# Loop variants of a nanobody against CutA

The target was CutA, a bacterial divalent-cation tolerance protein. Its site spanned strands and loops that set aromatic side chains among acidic ones.

Target sequence: MYQIVLCNCPNNEVASKIAKRLVHDKLAACVNIMTNVKSVYQWQGDIVEDDEITLIIKSKSCLFSELESTIKALHPYDVVEIIALDITQGSQQYLAWINESVK

Starting nanobody: ELQLVESGGGLVQAGGSLTVSCAASGFTFKVYNMGWSRQAPGKERELVAAILRSKHKKYADTVKGRFTISRDNAKNTLYLQMNSLKPEDTAMYYCAKQSFKGSDNFTYWGQGTQVTVSG

Folding the sequences together gives this model.
Amino acid sequence: MYQIVLCNCPNNEVASKIAKRLVHDKLAACVNIMTNVKSVYQWQGDIVEDDEITLIIKSKSCLFSELESTIKALHPYDVVEIIALDITQGSQQYLAWINESVK
Amino acid sequence: ELQLVESGGGLVQAGGSLTVSCAASGFTFKVYNMGWSRQAPGKERELVAAILRSKHKKYADTVKGRFTISRDNAKNTLYLQMNSLKPEDTAMYYCAKQSFKGSDNFTYWGQGTQVTVSG
Repeated sequence: MYQIVLCNCPNNEVASKIAKRLVHDKLAACVNIMTNVKSVYQWQGDIVEDDEITLIIKSKSCLFSELESTIKALHPYDVVEIIALDITQGSQQYLAWINESVK
Repeated sequence: ELQLVESGGGLVQAGGSLTVSCAASGFTFKVYNMGWSRQAPGKERELVAAILRSKHKKYADTVKGRFTISRDNAKNTLYLQMNSLKPEDTAMYYCAKQSFKGSDNFTYWGQGTQVTVSG
């Protein structure tokens, strides 16, 4: 089963390091680095805003545990924002490429 | 190694002012939300001020209007300016970093710096 993993990073340095490591270790076929992300959330009764970078990671579900461990080792936060979504449909050639590009 | 070293505490008269500071090392200071907590004898540790990486600030009601938190990311230093000090502000003051955004949980304290307000 193919999977997209979303991970938020505090800056370009962290995002680039994680993206390159995941591709190098064949834990992801491709990582999109989405800049200019505004994160809006409630904290201590206030609505607060933060600038972040979101990684869109294309991989397989069976690799999630190793992928998560690798991200946590490189990410500065104690709790890393990592969530996964199943790819229910995709072009056959692109999905095949994902399978060939990862472990 | 991650280190937080508080300094600047001391004895001060009621109504006086004091600045405490926290030198951070061993981690990328600028990406963390930071805070000051205090613990008085026989009481639980309480978060008194926080400053997010975005520079958004929050204060406990008991110190609002009297305390000002700030940070200098170039010097990896967190500050707390305390004005109009009261005897109930007497406590050990600890620097801490937030575990993740949106959490009330702050971790990685130093040894603290004592603030004693007399009179």

The target's strands presented Y41, W43 and V48 alongside D46, D50 and E52, while its loops supplied P10, Q44, E81 and the stretch from P76 to V79. All structures and effects reported here were computed, not measured. Each trial applied several swaps to the template, the best binder design up to that point.

## Trial 1: Y32->I + S99->P + F100->H + N105->D

In CDR1, Y32 lay against target P76 and Y77 and hydrogen-bonded to the P76 backbone. In CDR3, S99 paired backbones with target D78, F100 touched target V79, and N105 had no steady partner. The predicted outcome for target engagement was no change, and the template stayed. I32 kept the packing without the hydrogen bond, P99 added a backbone bond to target V79, and H100 still touched that valine. Small gains and losses may have cancelled.

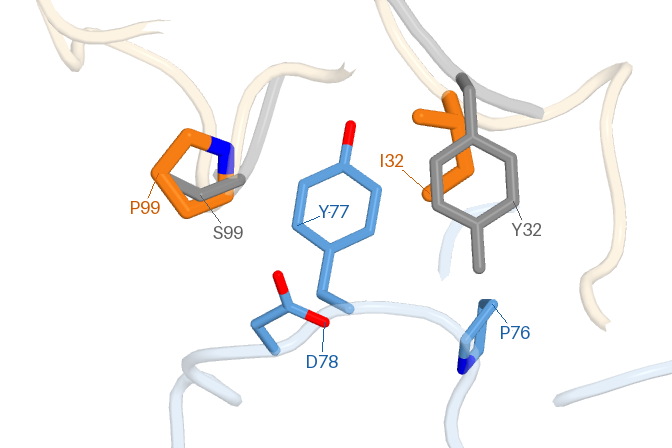
S99->P and Y32->I beside target P76, Y77 and D78, with old side chains gray, new ones orange and target residues blue. Each close-up shows one of several predicted models, with close polar atoms joined by dashes; the text follows the consensus of the predictions, so the two can differ.

## Trial 2: V31->I + R53->E + K97->R + S103->Q

V31 nestled against target P10, P76 and Y77. R53, in CDR2, formed a salt bridge with target D50, K97 formed another with target D78, and the S103 backbone bonded to target W43. With these swaps applied, contact was expected to weaken, and they were dropped. No reliable pose emerged, but a glutamate at position 53 would plausibly be repelled by target D50.

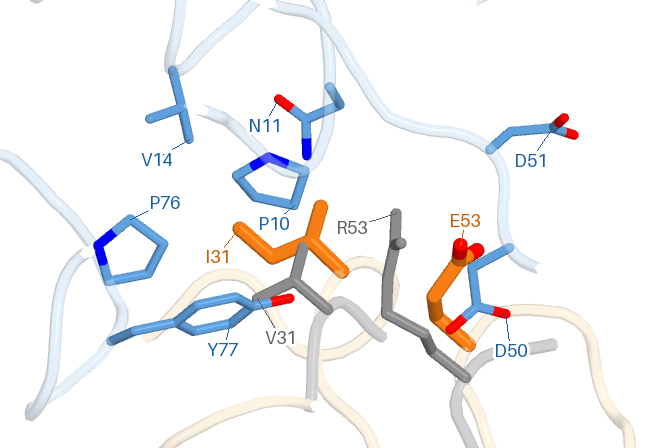
V31->I and R53->E near target P10, D50, D51 and Y77.

## Trial 3: S54->N + Q98->W + K101->Q + T107->K

K101 rested on target Y41 and bridged to E52 and E81, whereas binder S54, Q98 and T107 made little or no contact. The variant was predicted to bind more loosely and was set aside. Its placement was uncertain. Removing the positive charge between two target glutamates was a likely cost, although the bulk of W98 could have contributed.

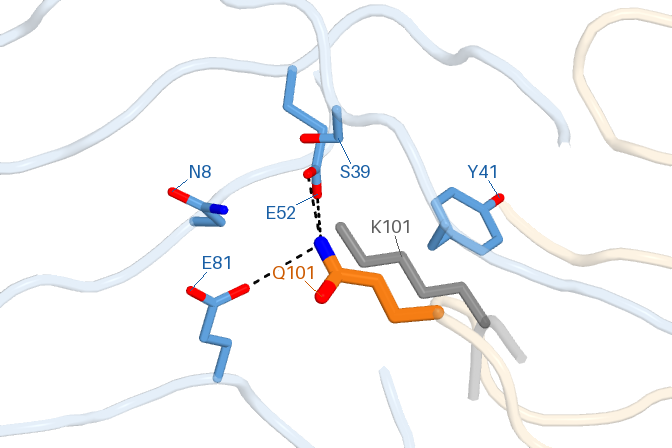
K101->Q among target Y41, E52 and E81.

## Trial 4: L52->M + Q98->I

L52 contacted target W43 and V48, and Q98 only grazed that tryptophan. The pair seemed to leave predicted affinity intact, so the template was retained. M52 additionally reached target D50, and binder I98, N33 and H56 settled against target W43, but binder K58 and S103 lost contacts with it. The swaps apparently redistributed contact around the ring without net benefit.

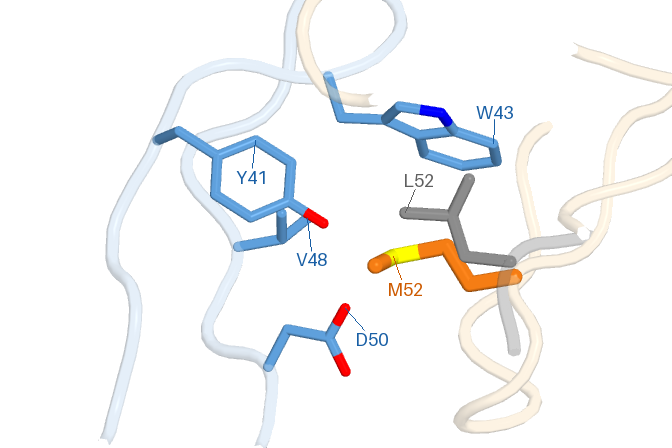
L52->M beside target W43, V48 and D50.

## Trial 5: Y32->I + Q98->S + S99->P + G102->R

Y32 and S99 held the target's P76 to D78 segment, while Q98 and G102 brushed target W43. The variant's computed affinity came out even with the template's, and it was not kept. R102 hydrogen-bonded to target S39, lay on Y41 and bridged to E52 and E81. Binder K101 lost its own bridge to E81, suggesting that the second cation partly duplicated the first.

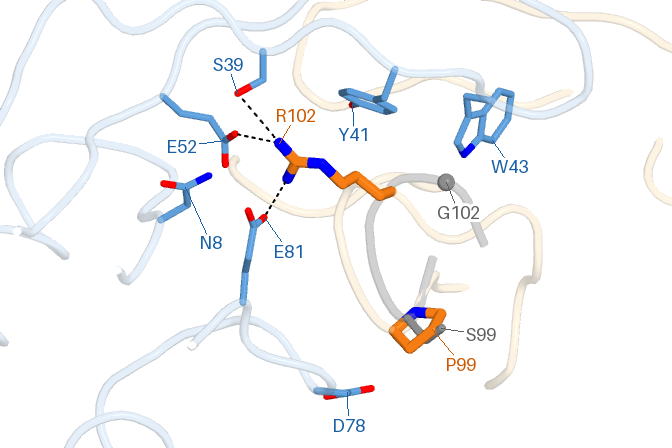
G102->R and S99->P with target S39, Y41, E52, D78 and E81.

## Trial 6: Y32->I + Q98->N + S99->P + F100->Y

Y32, S99 and F100 lined the target loop from P76 to V79, and Q98 sat at the edge of target W43. In the template, these swaps seemed inconsequential for modelled binding and were not carried forward. N98 hydrogen-bonded to target W43, and D104 engaged target Q44 more fully. CDR1, however, lost its hydrogen bonds to target P76 and Y77, perhaps offsetting those gains.

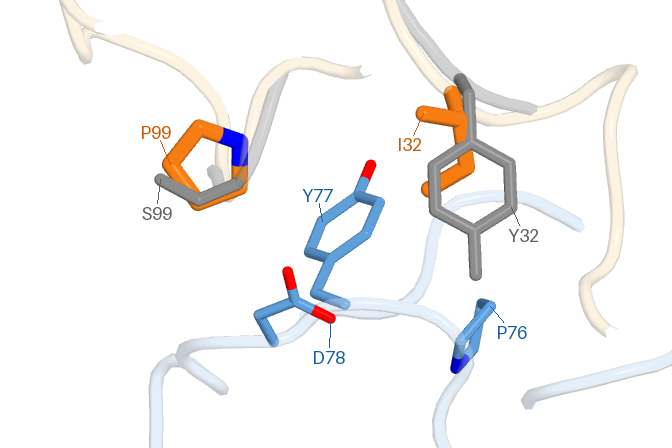
S99->P and Y32->I against target P76, Y77 and D78.

## Trial 7: R53->W + S54->T + S99->G + S103->T

Besides its salt bridge, R53 hydrogen-bonded to the backbones of target P10 and D51. S54 skimmed target E49 and D50, while S99 and S103 bonded through their backbones. The predicted outcome for engagement was a loss, leaving the template in place. New contacts could not be assigned. Tryptophan cannot reproduce arginine's charge and multiple donors, and glycine may have loosened CDR3.

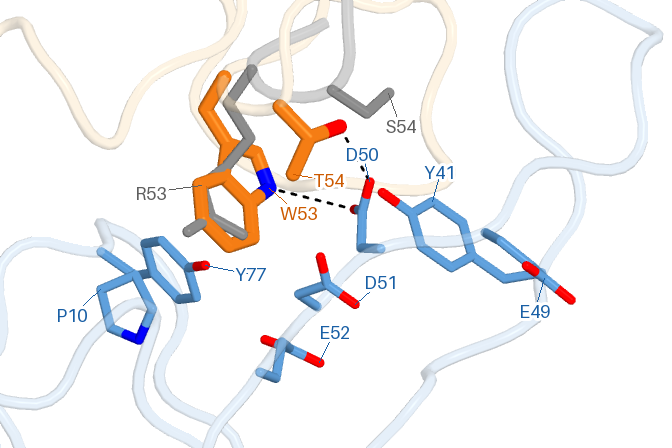
R53->W and S54->T near target P10, E49, D50 and D51.

## Trial 8: Y32->M + S99->R + K101->S + G102->V

Y32 and S99 bonded to target P76 and D78, K101 paired with target E52 and E81, and G102 lay near target Y41. With the swaps in place, contact was predicted to weaken, and none was kept. The model found no dependable arrangement. A short, neutral serine probably could not serve the two glutamates as lysine had.

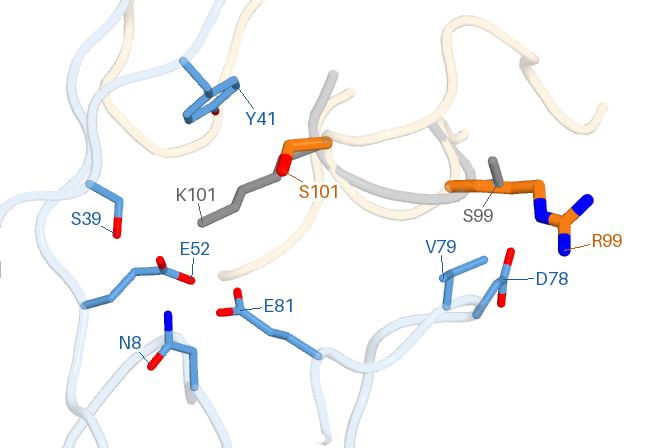
K101->S and S99->R with target Y41, E52, D78 and E81.

## Trial 9: L52->V + K97->Y + S99->G + K101->R

L52 touched target W43 and V48, K97 and S99 engaged target D78, and K101 reached the target's glutamate pair. The resulting binder was expected to hold the target more loosely and was rejected. Its pose was unresolved. Keeping a positive charge at position 101 was not sufficient here, either because arginine fitted differently or because the other swaps were costly.

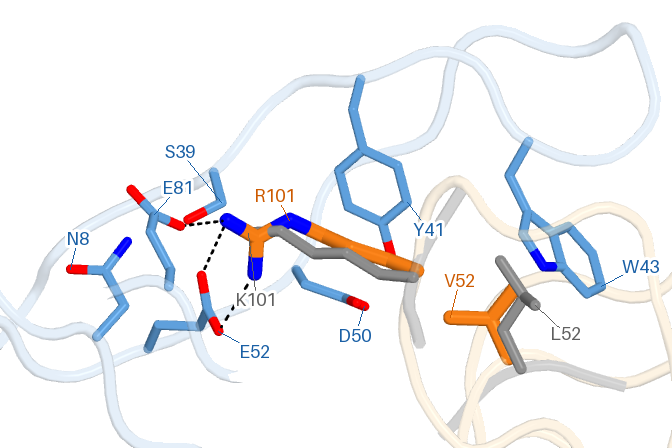
K101->R and L52->V near target Y41, W43, E52 and E81.

## Trial 10: V31->Y + A50->M + R53->Y + K58->Y

V31 touched target P10, P76 and Y77, and A50 abutted target W43. R53 and K58 formed salt bridges with target D50 and D46, respectively. In predicted affinity the variant came out behind the template, which stood. No trustworthy contacts were available, but removing two cations from an acidic surface, with possible crowding at positions 31 and 50, could account for the result.

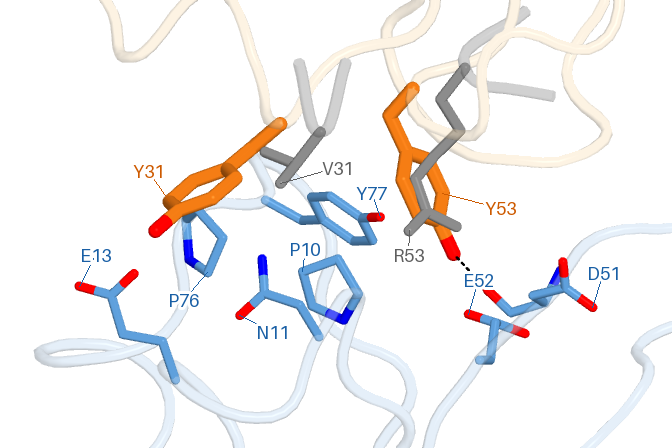
R53->Y and V31->Y beside target P10, D51, P76 and Y77.

## Trial 11: K57->T + Q98->A + K101->P + S103->A

K57 had no stable partner, Q98 and S103 bordered target W43, and K101 bridged to target E52 and E81. The set seemed unfavorable to computed binding and was discarded. The binder could not be placed with confidence. Proline removed the charge at position 101 and may also have distorted the loop.

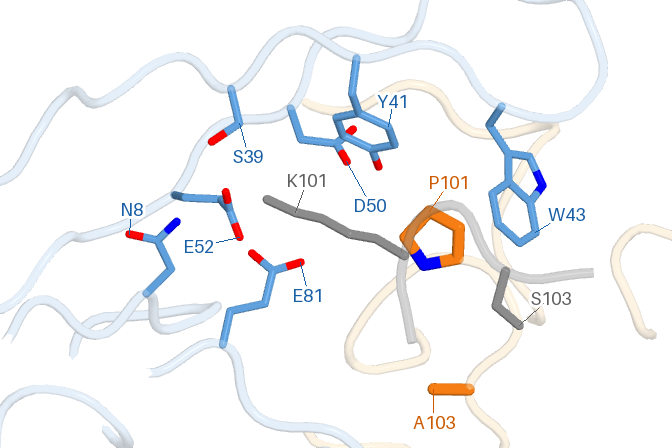
K101->P and S103->A with target Y41, W43, E52 and E81.

## Trial 12: H56->R + K58->E + S99->T + Y108->F

H56 and K58 converged on target D46 through a hydrogen bond and a salt bridge. S99 met target D78, and Y108 made no lasting contact. The modelled outcome for engagement was a loss, and the template was unchanged. Although the geometry remained uncertain, placing E58 near the target's D46 carboxylate was a plausible source of repulsion.

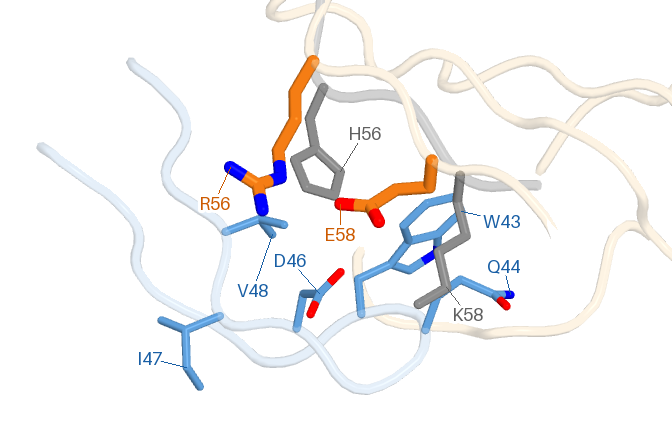
K58->E and H56->R near target W43, Q44, D46 and V48.

## Trial 13: Y32->I + L52->N

Y32 contacted target P76 and Y77, and L52 lay across target W43 and V48. With both swaps applied, contact was predicted to strengthen, and this variant became the template. I32 retained only target Y77, and N52 only target W43. Nearby, binder N33 and H56 closed onto W43 and binder S54 gained a hydrogen bond to target D50, although binder V31 and K58 each lost a hydrogen bond. Because Y32->I had appeared in neutral combinations, the polar N52 was the likelier contributor, perhaps by letting CDR2 resettle. Neither swap was tested alone.

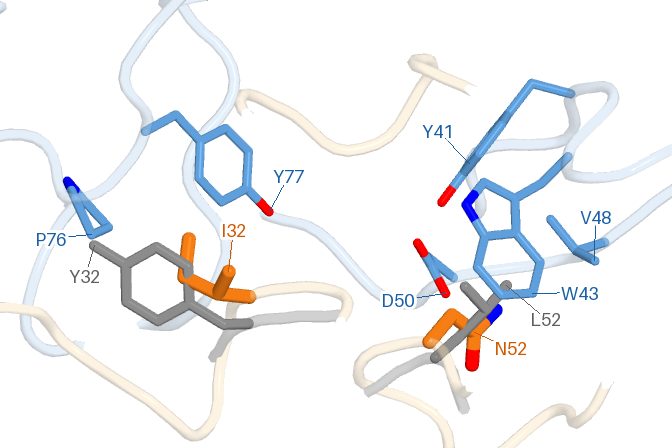
L52->N and Y32->I with target W43, V48, P76 and Y77.

## Trial 14: I32->P + N52->R + R53->K + G102->N

I32 touched target Y77, N52 touched target W43, R53 held target P10, D50 and D51, and G102 was peripheral. The swaps seemed to diminish predicted affinity sharply and were abandoned. R52 bridged to target D50 and N102 met target Y41, but K53 kept only the bond to target P10. P32 and H56 also lost packing. A relocated salt bridge apparently did not replace the wider network of R53.

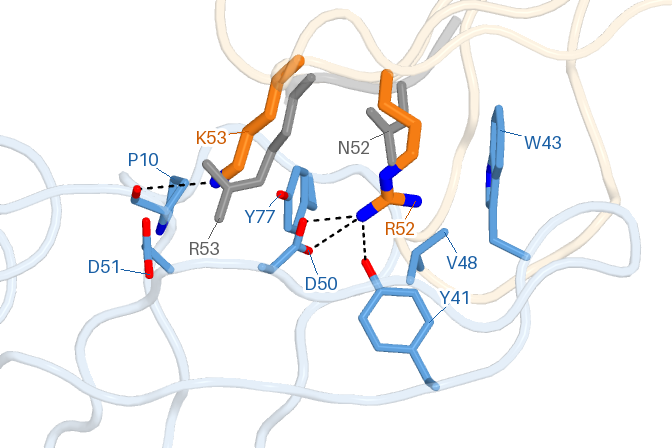
R53->K and N52->R among target P10, Y41, W43, D50 and D51.

## Trial 15: F100->W + D104->R

F100 rested against target Y77 and V79, and D104 hydrogen-bonded with target Q44. Computed affinity came out even with the template, which was retained. W100 kept the contact with target V79, while R104 scarcely reached target Q44. Tolerance of this charge reversal suggested that the bonds from position 104 contributed little.

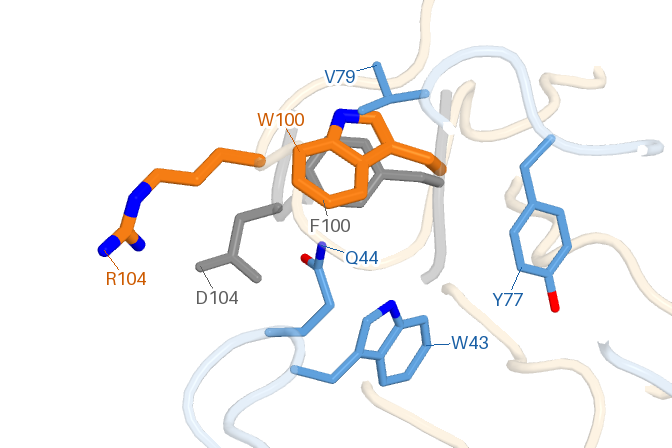
F100->W and D104->R beside target Q44, Y77 and V79.

## Trial 16: R53->N + K58->N + K97->S + F106->L

R53, K58 and K97 paired with target D50, D46 and D78, respectively, and F106 brushed target Q44. Placed in the template, the swaps seemed strongly unfavorable to predicted binding and were not adopted. No credible pose resulted. Neutralizing these cations together probably removed much of the charge complementarity.

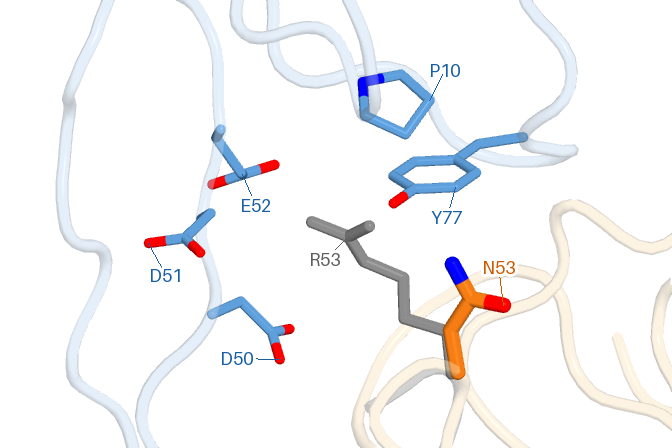
R53->N, laid onto the template's pose, near target P10, D50 and D51.

## Trial 17: N52->G + R53->G + K58->R + F106->Y

N52 lay on target W43, R53 and K58 bridged to target D50 and D46, and F106 was marginal. The variant was predicted to bind far more loosely, so the template remained. Its contacts were indeterminate. Adjacent glycines removed interacting side chains and probably made CDR2 more flexible, obscuring any effect of the two conservative swaps.

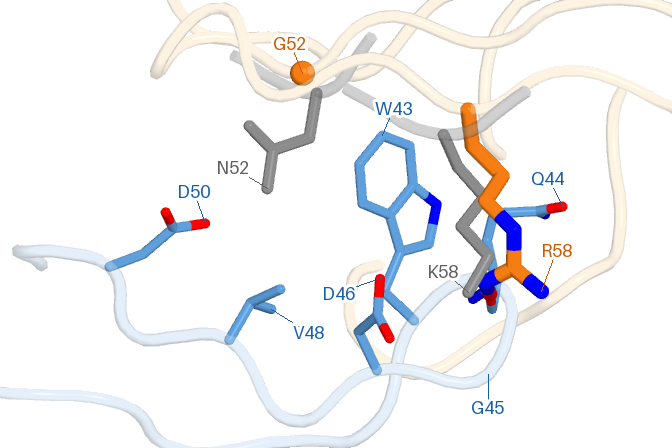
K58->R and N52->G with target W43, Q44, D46 and D50.

## Trial 18: V31->I + I32->Y + S103->D + D104->T

V31 contacted target P10, P76 and Y77, and I32 touched only the last of these. S103 and D104 hydrogen-bonded to target W43 and Q44. The predicted outcome for engagement was an improvement, and the swaps were carried forward. I31 kept the packing and regained a backbone bond to target Y77, while Y32 and K58 again bonded to the backbones of target P76 and Q44. D103 and T104 made only glancing contact, and K97 lost its salt bridge. A better-seated CDR1 may have outweighed those losses, though no swap was isolated.

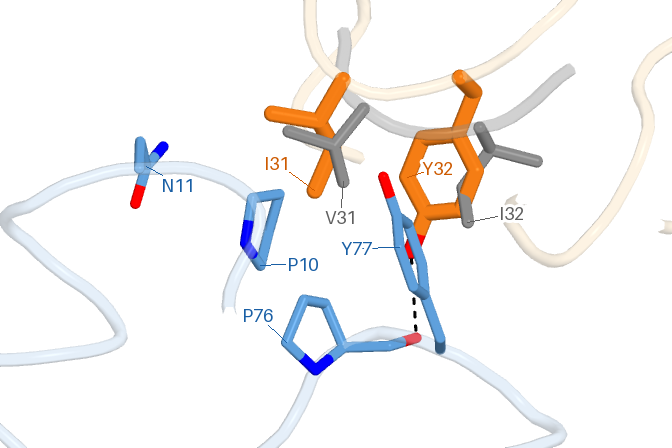
V31->I and I32->Y against target P10, N11, P76 and Y77.

## The resulting design: V31->I + L52->N + S103->D + D104->T

The trial 18 variant was the best overall. It ranked far above the starting nanobody in predicted binding, and its interface was modelled with moderate confidence.

Final sequence: ELQLVESGGGLVQAGGSLTVSCAASGFTFKIYNMGWSRQAPGKERELVAAINRSKHKKYADTVKGRFTISRDNAKNTLYLQMNSLKPEDTAMYYCAKQSFKGDTNFTYWGQGTQVTVSG

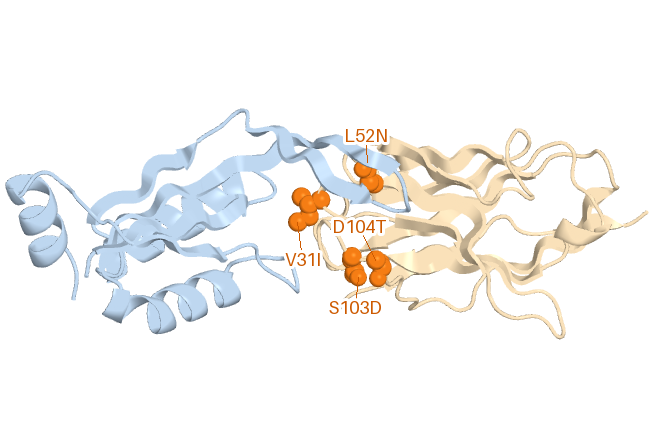
The whole final complex, with the target pale blue, the binder pale orange and side chains that differ from the start as orange spheres.

## What the predictions favored against CutA

The predictions favored cations placed against the target's acidic groups: binder R53 at target D50 and the adjoining backbone, K58 at target D46, and K101 between target E52 and E81. Every variant replacing one of them fared worse, even with the charge conserved, although other swaps always came along. The case for K97 was weaker, since the final design lacked its salt bridge.

Around target W43, the favored binder residues were compact A50, N33 and N52, supported by H56 and Q98. The target loop from P76 to V79 was best met by a branched aliphatic residue at binder position 31, tyrosine or isoleucine at 32, serine or proline pairing through the backbone at 99, and an aromatic ring at 100. Positions 98 and 104 accepted varied chemistry.

Extra contacts alone did not ensure a predicted gain. The changes to avoid were neutralizing or reversing the charges at binder positions 53, 58 and 101 and, less certainly, introducing glycine into the contacting loops.